Student: The target is acyl-coenzyme A thioesterase THEM4: MDSTTAFIDNDYCFACGALNPAGLQLVFEREGEVLVTRFRPSQLHQGWRDVLHGGVQATVFDDLMSNCMFRIHNLSVVTAELTTRFRSPVPLDRELEFRAWRSGGRSPLWELSAECRIQGETGGRPLSSAKGRFMETPTHGR

The starting nanobody is: QVQLQESGGGLVQAGGSLRLSCAASGNIFSKNSMGWYRQAPGKEREFVAAISKDGDTNYADSVKGRFTISRDNAKNTVYLQMNSLKPEDTAVYYCASDSKFYWGQGTQVTVSS

Structure prediction before any mutation:
């Protein structure tokens, strides 16, 4: 029995739960201290016509930052605060790249930052960004 | 630690069948959902099917009715029965566990037309 890592029961998570047929099915890739997910929204995820819903963006940011703490830093957390800035309309039917990293804080309250860009477009201002504060929780199920 | 090992891939003609297996080490298998994902060259990895520890299943629309996921908790093994295969099913198939925290090395499935 693995005794070292947190166990999370997120099978039905809207963002990354594999068992949720309505969910986004996010998959994560680690690049050093940055966690990455890619997402191609469709009309099913829109807010205003042809624009990705801001709430869906916030959902991706929240899940990505929580998973950054879990997968890179080996800590289970819950969201205490999430601030999202929507700088430019985010299009549908394009592969988006979301990146998150731990940007500050200390146990038990951590600060994370994240950005959304169209995949392959680097530099300049992201289409949207987020900052969050995350509180450590006891590991349960792990 | 968890180790996942896929097997059962190969070359098959369109309309054929394959059965993939994924053996998992340790007792972590019984606590976790298991899933299959696939990645074709130049494309992002995509969800195929998942099965919970209690047997609930979910399938991508593209495979519903053709693929069946199952698990044998006594053998710590998850299976993907793939029927009515199409060339667009060609990909490396990955087994994953624990909300995609653990991944296998992948097994190639090639469906010729």
């Amino acid at each position: 029995m693995d005794s070292t890592t947190a166990f999370i029961d997120n099978d039905y998570c809207f963002a990354c739960g594999a068992l949720n047929p309505a969910g986004l099915q996010l998959v994560f890739e680690r690049e050093g201290e940055v966690l990455v997910t890619r997402f191609r929204p469709s009309q099913l995820h829109q807010g205003w016509r042809d624009v990705l819903h801001g709430g869906v963006q916030a959902t991706v940011f929240d899940d990505l930052m929580s998973n950054c703490m879990f997968r890179i830093h080996n800590l289970s957390v819950v969201t205490a605060e999430l601030t999202t800035r929507f700088r430019s309309p985010v299009p549908l039917d394009r592969e988006l790249e979301f990146r998150a990293w731990r940007s500050g804080g200390r146990s038990p309250l951590w600060e994370l930052s994240a950005e959304c860009r169209i995949q392959g477009e680097t530099g300049g201002r992201p289409l949207s960004s987020a900052k969050g504060r995350f509180m450590e929780t006891p590991t349960h199920g792990r | 630690q968890v180790q996942l090992q896929e097997s059962g891939g190969g070359l098959v003609q369109a309309g054929g069948s394959l059965r993939l297996s994924c053996a998992a080490s340790g007792n972590i298998f019984s606590k976790n959902s298991m899933g299959w994902y696939r990645q074709a060259p130049g494309k992002e990895r995509e969800f195929v099917a998942a099965i919970s520890k209690d047997g609930d299943t979910n399938y991508a629309d593209s495979v519903k009715g053709r693929f069946t996921i199952s698990r044998d908790n006594a053998k710590n093994t998850v299976y993907l029965q793939m029927n009515s295969l199409k060339p667009e099913d060609t990909a490396v198939y990955y087994c994953a566990s624990d909300s995609k925290f653990y991944w296998g090395q992948g097994t190639q499935v090639t469906v010729s037309s």

Where do they meet?

Tutor: Mostly on target loops around D11 and A18, strands near R30, and helical F70 and R71. Numbering is sequential along each chain. All structures and outcomes here are computed, not measured.

Student: Would T57V+N58D likely compromise the binder's hold?

Tutor: Yes, probably severely. In CDR2, N58 hydrogen-bonds to target A18's backbone and rests against target L19 and P21. The candidate has no reliable pose, perhaps because aspartate cannot donate that bond.

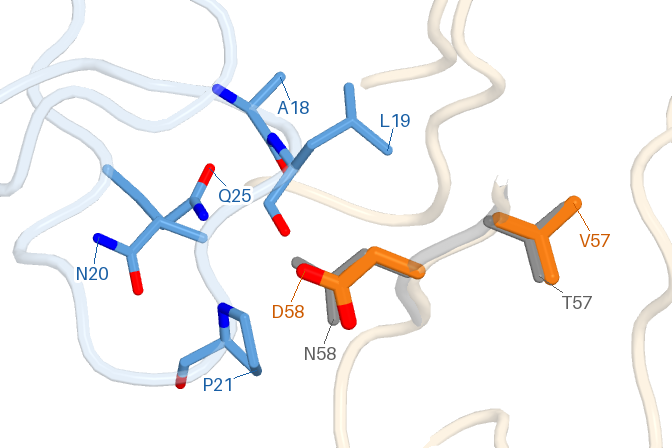
T57V+N58D overlaid near target A18, L19 and P21, with old side chains gray, new ones orange and target residues blue. Each close-up shows one of several predicted models, with close polar atoms joined by dashes; the text follows the consensus of the predictions, so the two can differ.

Student: Is A50V+S52I+F101M predicted to bind more strongly?

Tutor: No, it appears far weaker. CDR2's A50 and S52 meet target A18 and L19, while CDR3's F101 meets target F70 and R71. No convincing pose emerges; branched side chains may fit CDR2 poorly.

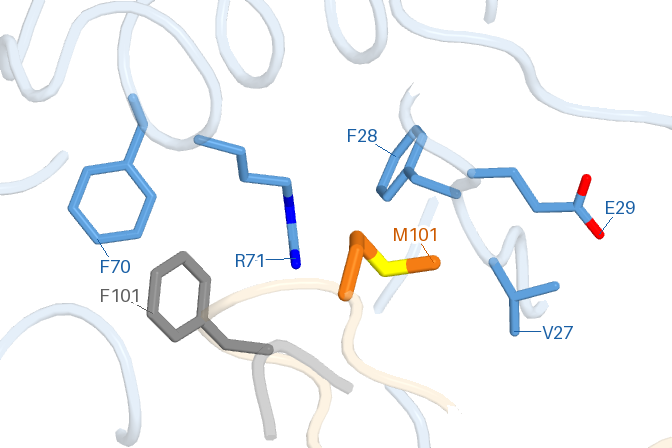
F101M near target V27, F70 and R71.

Student: Does K31L+S99N make a better or worse binder?

Tutor: Better, by prediction, so it becomes the incumbent. CDR1 position 31 has no steady contact either way, and N99, like serine, hydrogen-bonds to target N10 and, through its backbone, target R71. These contacts leave the gain unexplained.

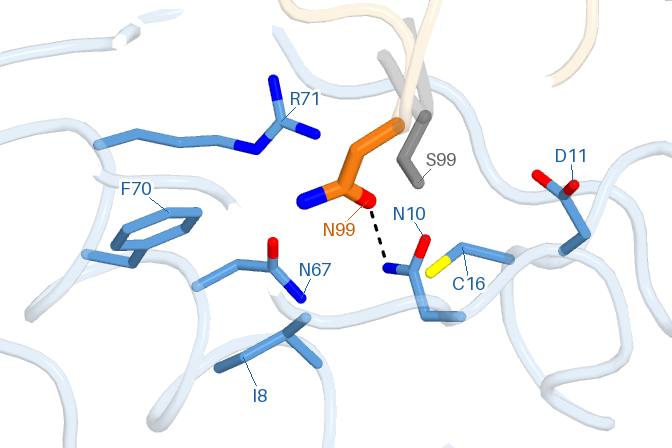
S99N near target N10 and R71.

Student: Would A50F+I51F+S52I leave binding unaffected?

Tutor: No, predicted binding drops sharply, with no dependable pose. I51 only grazes target L19, but enlarging its small neighbours may spoil the fit against target A18 and L19.

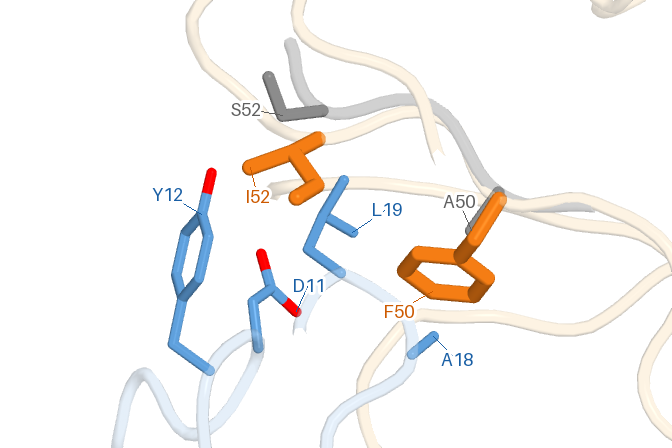
A50F+S52I overlaid near target A18 and L19.

Student: Does N32Y+K100P favour complex formation?

Tutor: It is strongly disfavoured in the model, and the pose is uncertain. The incumbent's N32 hydrogen-bonds to target D9, and K100 to target C16's backbone. K100's own backbone bonds to target R71, an arrangement proline could distort.

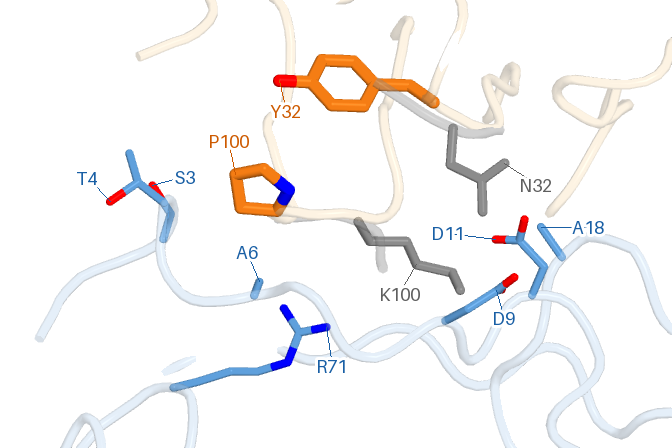
N32Y+K100P overlaid near target D9 and R71.

Student: Would N32E+S33R+F101Y compromise the hold?

Tutor: Likely, and badly; no pose is trustworthy. N32 and S33 hydrogen-bond to target D9 and D11, and F101 touches target F70. Glutamate may repel those aspartates, and arginine may be too long for serine's place.

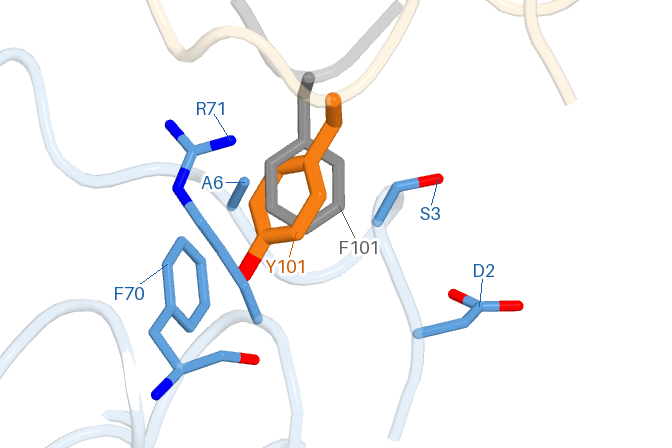
F101Y overlaid near target F70 and R71.

Student: Is K100L+F101Y predicted to bind more strongly?

Tutor: No, much more weakly, without a clear pose. Leucine cannot replace lysine's bond to target C16, and tyrosine adds a hydroxyl near target F70. Either could matter.

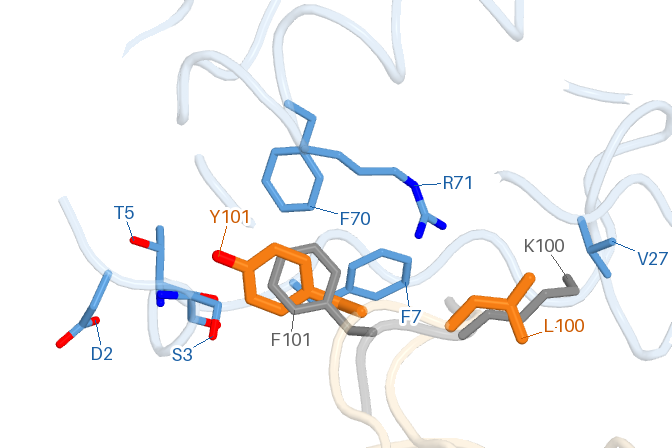
K100L+F101Y near target V27, F70 and R71.

Student: Is the binder better or worse with D98N+K100T+F101I?

Tutor: Predicted better, making this the incumbent. The pose shifts. Where D98 has no steady contact, N98 hydrogen-bonds to target N10 and, by its backbone, target R71. T100 keeps the backbone bond to R71 but gives up target C16. I101 leaves target F70 to lie against target R30 and R71, pairing backbones with R30.

Nearby, Y102 meets target R30 and framework W103 bonds to target F28's backbone, while E44 loses its salt bridge to target R38. Engaging the strand may outweigh the losses, though no single mutation can be credited.

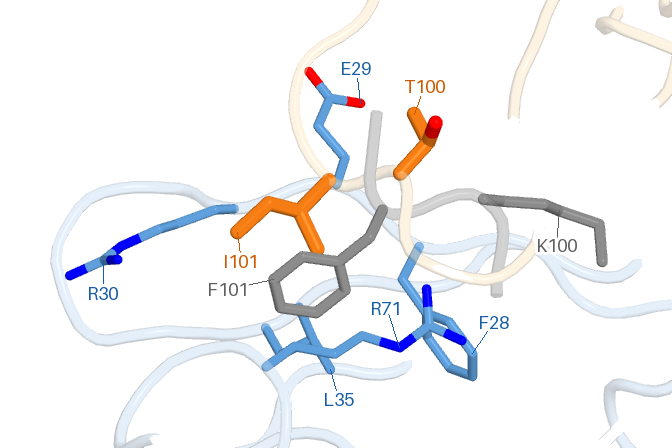
K100T+F101I near target R30 and R71, with the old binder overlaid on the new pose.

Student: Would I28T+A50Q leave binding unchanged?

Tutor: No, expected binding falls steeply, leaving no reliable pose. I28 has no lasting contact, so suspicion falls on glutamine replacing the methyl group against target A18.

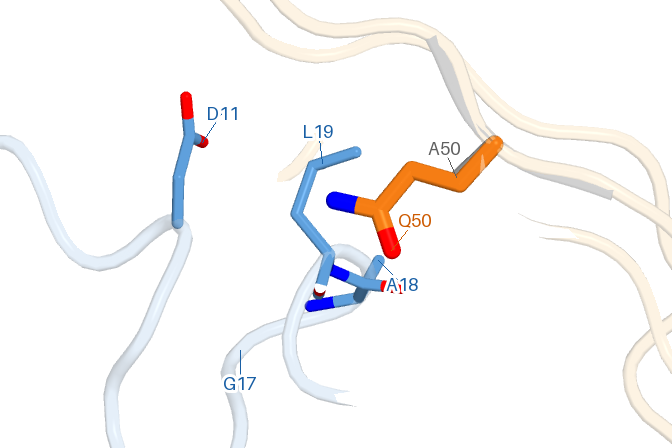
A50Q overlaid near target A18 and L19.

Student: Is complex formation favoured or disfavoured by L31V+T57S+N99T?

Tutor: Neither, as modelled, so the incumbent stays. L31 now rests on target F7, as does valine. Position 57 still brushes target L19, and position 99 only skims the target either way, which may explain the tolerance.

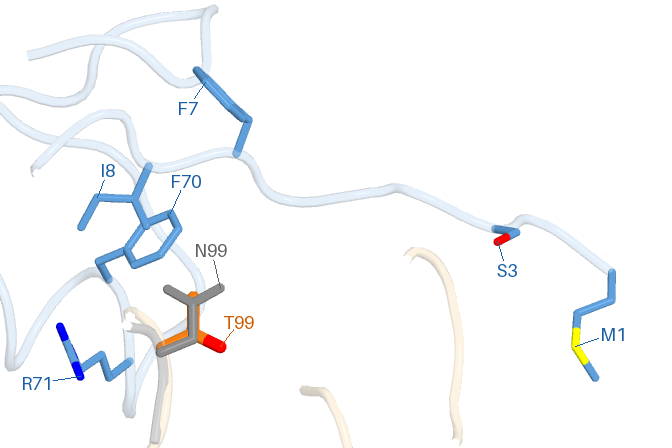
N99T near target I8 and R71.

Student: Would T100G+I101Y loosen the hold?

Tutor: Yes, probably. Glycine loses the backbone bond to target R71, and tyrosine trades target R30 for F70. The pose shifts, restoring E44's salt bridge but removing N98's hydrogen bonds and Y102's contact with R30. That suggests the CDR3 network matters more than the bridge.

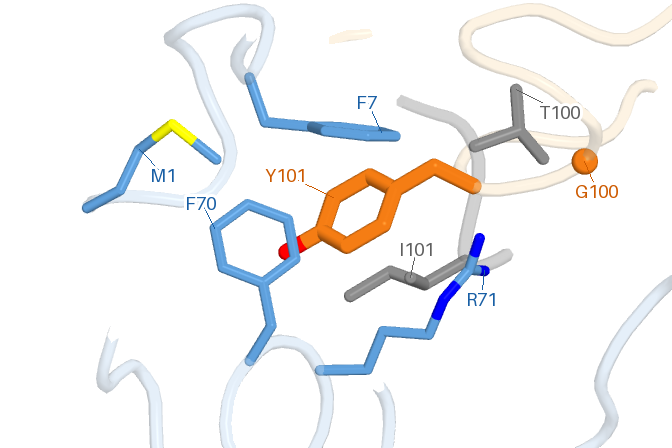
T100G+I101Y near target F70 and R71, with the old binder overlaid on the new pose.

Student: Is I51M+N99T+Y102D predicted to bind more strongly?

Tutor: No, it appears comparable and is not kept. Position 51 still grazes target L19, T99 settles against target I8, and D102 replaces tyrosine's packing on target R30 with a salt bridge. Pairing charges may only repay the cost of shedding their water.

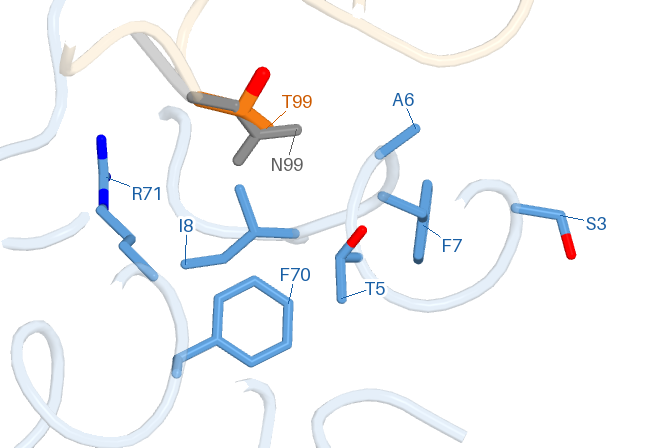
N99T near target F7 and I8.

Student: Does S33I+T100G make a better or worse binder?

Tutor: Far worse, by prediction, with no settled pose. Isoleucine lacks serine's hydroxyl for bonding to target D11, and glycine may slacken the backbone that meets target R71.

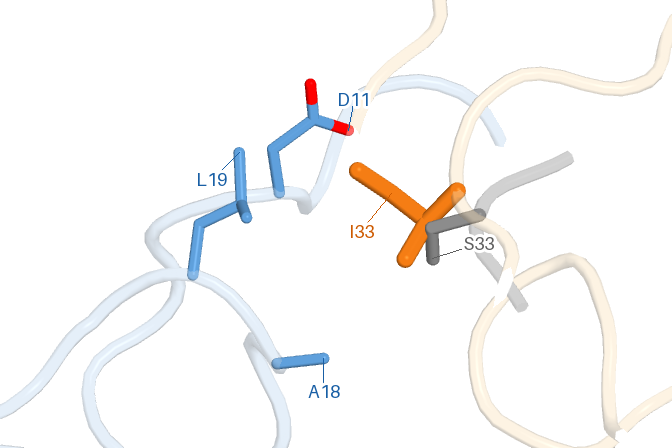
S33I near target D11, A18 and L19.

Student: Is it true that A50G+N58E+Y102M leaves binding unaffected?

Tutor: No, computed binding drops greatly, and the pose is unresolved. Glycine removes the methyl touching target A18, glutamate cannot donate N58's hydrogen bond, and methionine replaces the ring against target R30. Any could contribute.

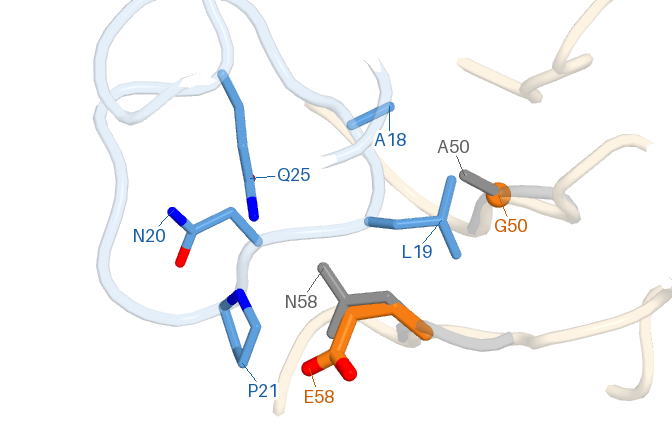
A50G+N58E overlaid near target A18, L19 and P21.

Student: Does I28F+L31I+A50Y favour complex formation?

Tutor: The prediction strongly disfavours it. Position 28 still lacks steady contact, and I31 only skims target F7. Y50 keeps contact with target A18 and adds a hydrogen bond to target D11, but binder F47, S52 and D56 lose target Q25, L19 and Y12, respectively. The ring seems to gain contacts at its neighbours' expense.

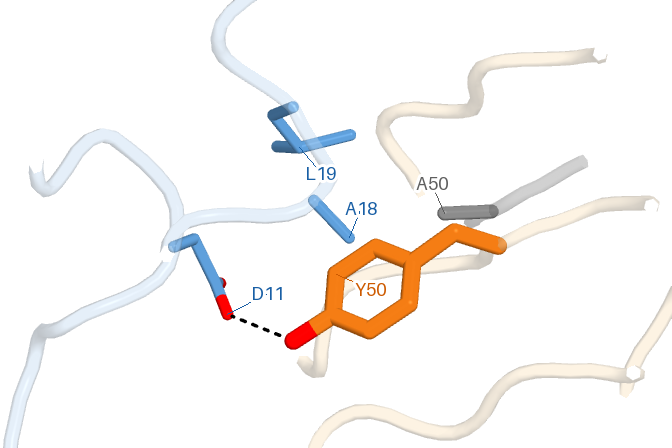
A50Y near target D11, A18 and L19.

Student: Would N27Q+A50E compromise the hold?

Tutor: Yes, likely by a lot, with no credible pose. N27 has no regular target partner, whereas glutamate would bring bulk against target A18 and perhaps negative charge near target D11.

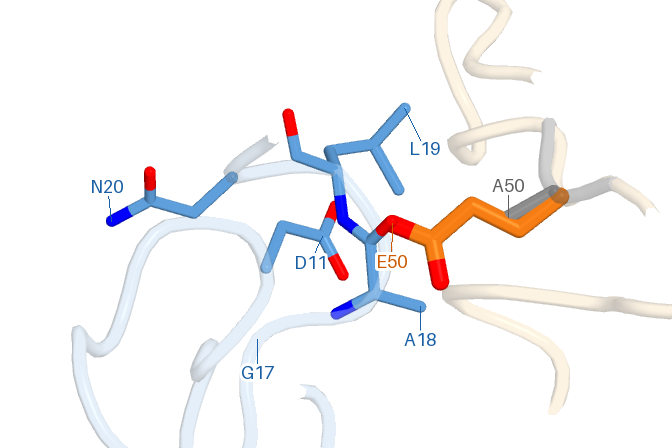
A50E overlaid near target D11 and A18.

Student: Is S33H+I51T+I101W predicted to bind more strongly?

Tutor: No, it appears far weaker and cannot be placed confidently. I51 is peripheral, but the rings may disrupt S33's bond to target D11 and I101's backbone pairing with target R30.

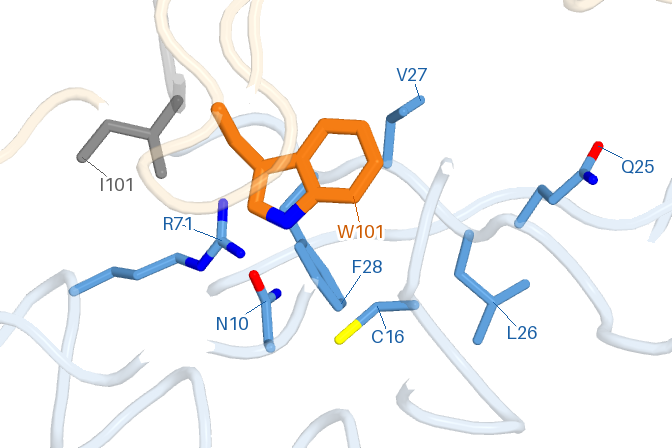
I101W overlaid near target V27, F28 and R71.

Student: Is the binder better or worse with A50W+N98H?

Tutor: Much worse, as modelled. W50 adds a bond to target D11, yet S52 loses target L19 and N58 loses target P21, suggesting crowding. H98 meets target F70 and retains the backbone bond to target R71, but drops the bond to target N10.

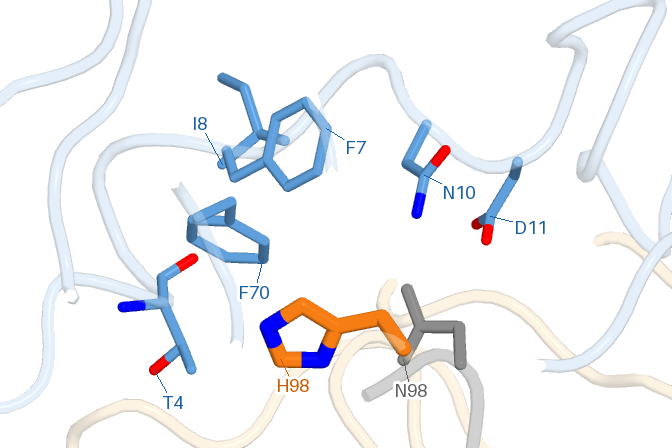
N98H near target N10 and F70.

Student: Which design comes out best overall?

Tutor: The one carrying K31L+D98N+S99N+K100T+F101I. It is predicted to bind far better than the start, with moderate confidence in its interface: QVQLQESGGGLVQAGGSLRLSCAASGNIFSLNSMGWYRQAPGKEREFVAAISKDGDTNYADSVKGRFTISRDNAKNTVYLQMNSLKPEDTAVYYCASNNTIYWGQGTQVTVSS

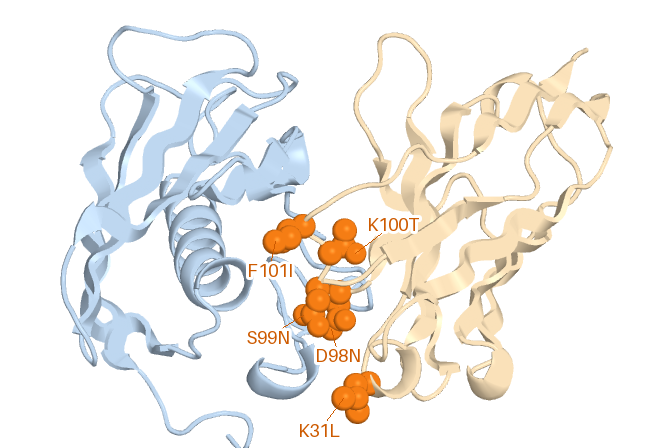
The final complex, target pale blue and binder pale orange, with side chains changed from the start as orange spheres.

Student: What does this target want from a binder?

Tutor: The predictions favour a close fit against its loops: alanine at binder position 50 against target A18, small S52 against target L19, and polar S33, D56 and N58 bonding to target D11, Y12 and the A18 backbone. Framework aromatics Y37, F47 and W103 cover target Q25 and V27.

In CDR3 they favour N98, T100 and I101 together, a neutral amide and two compact branched residues that engage target N10, R30 and R71, largely through backbone bonds. Binder positions 31, 51, 57, 99 and 102 tolerate some change.

They disfavour enlarging or shrinking A50, bulk at 33, acids at 58, glycine or proline at 100, and tyrosine or tryptophan at 101. Because every candidate combines mutations, each of these preferences remains an inference.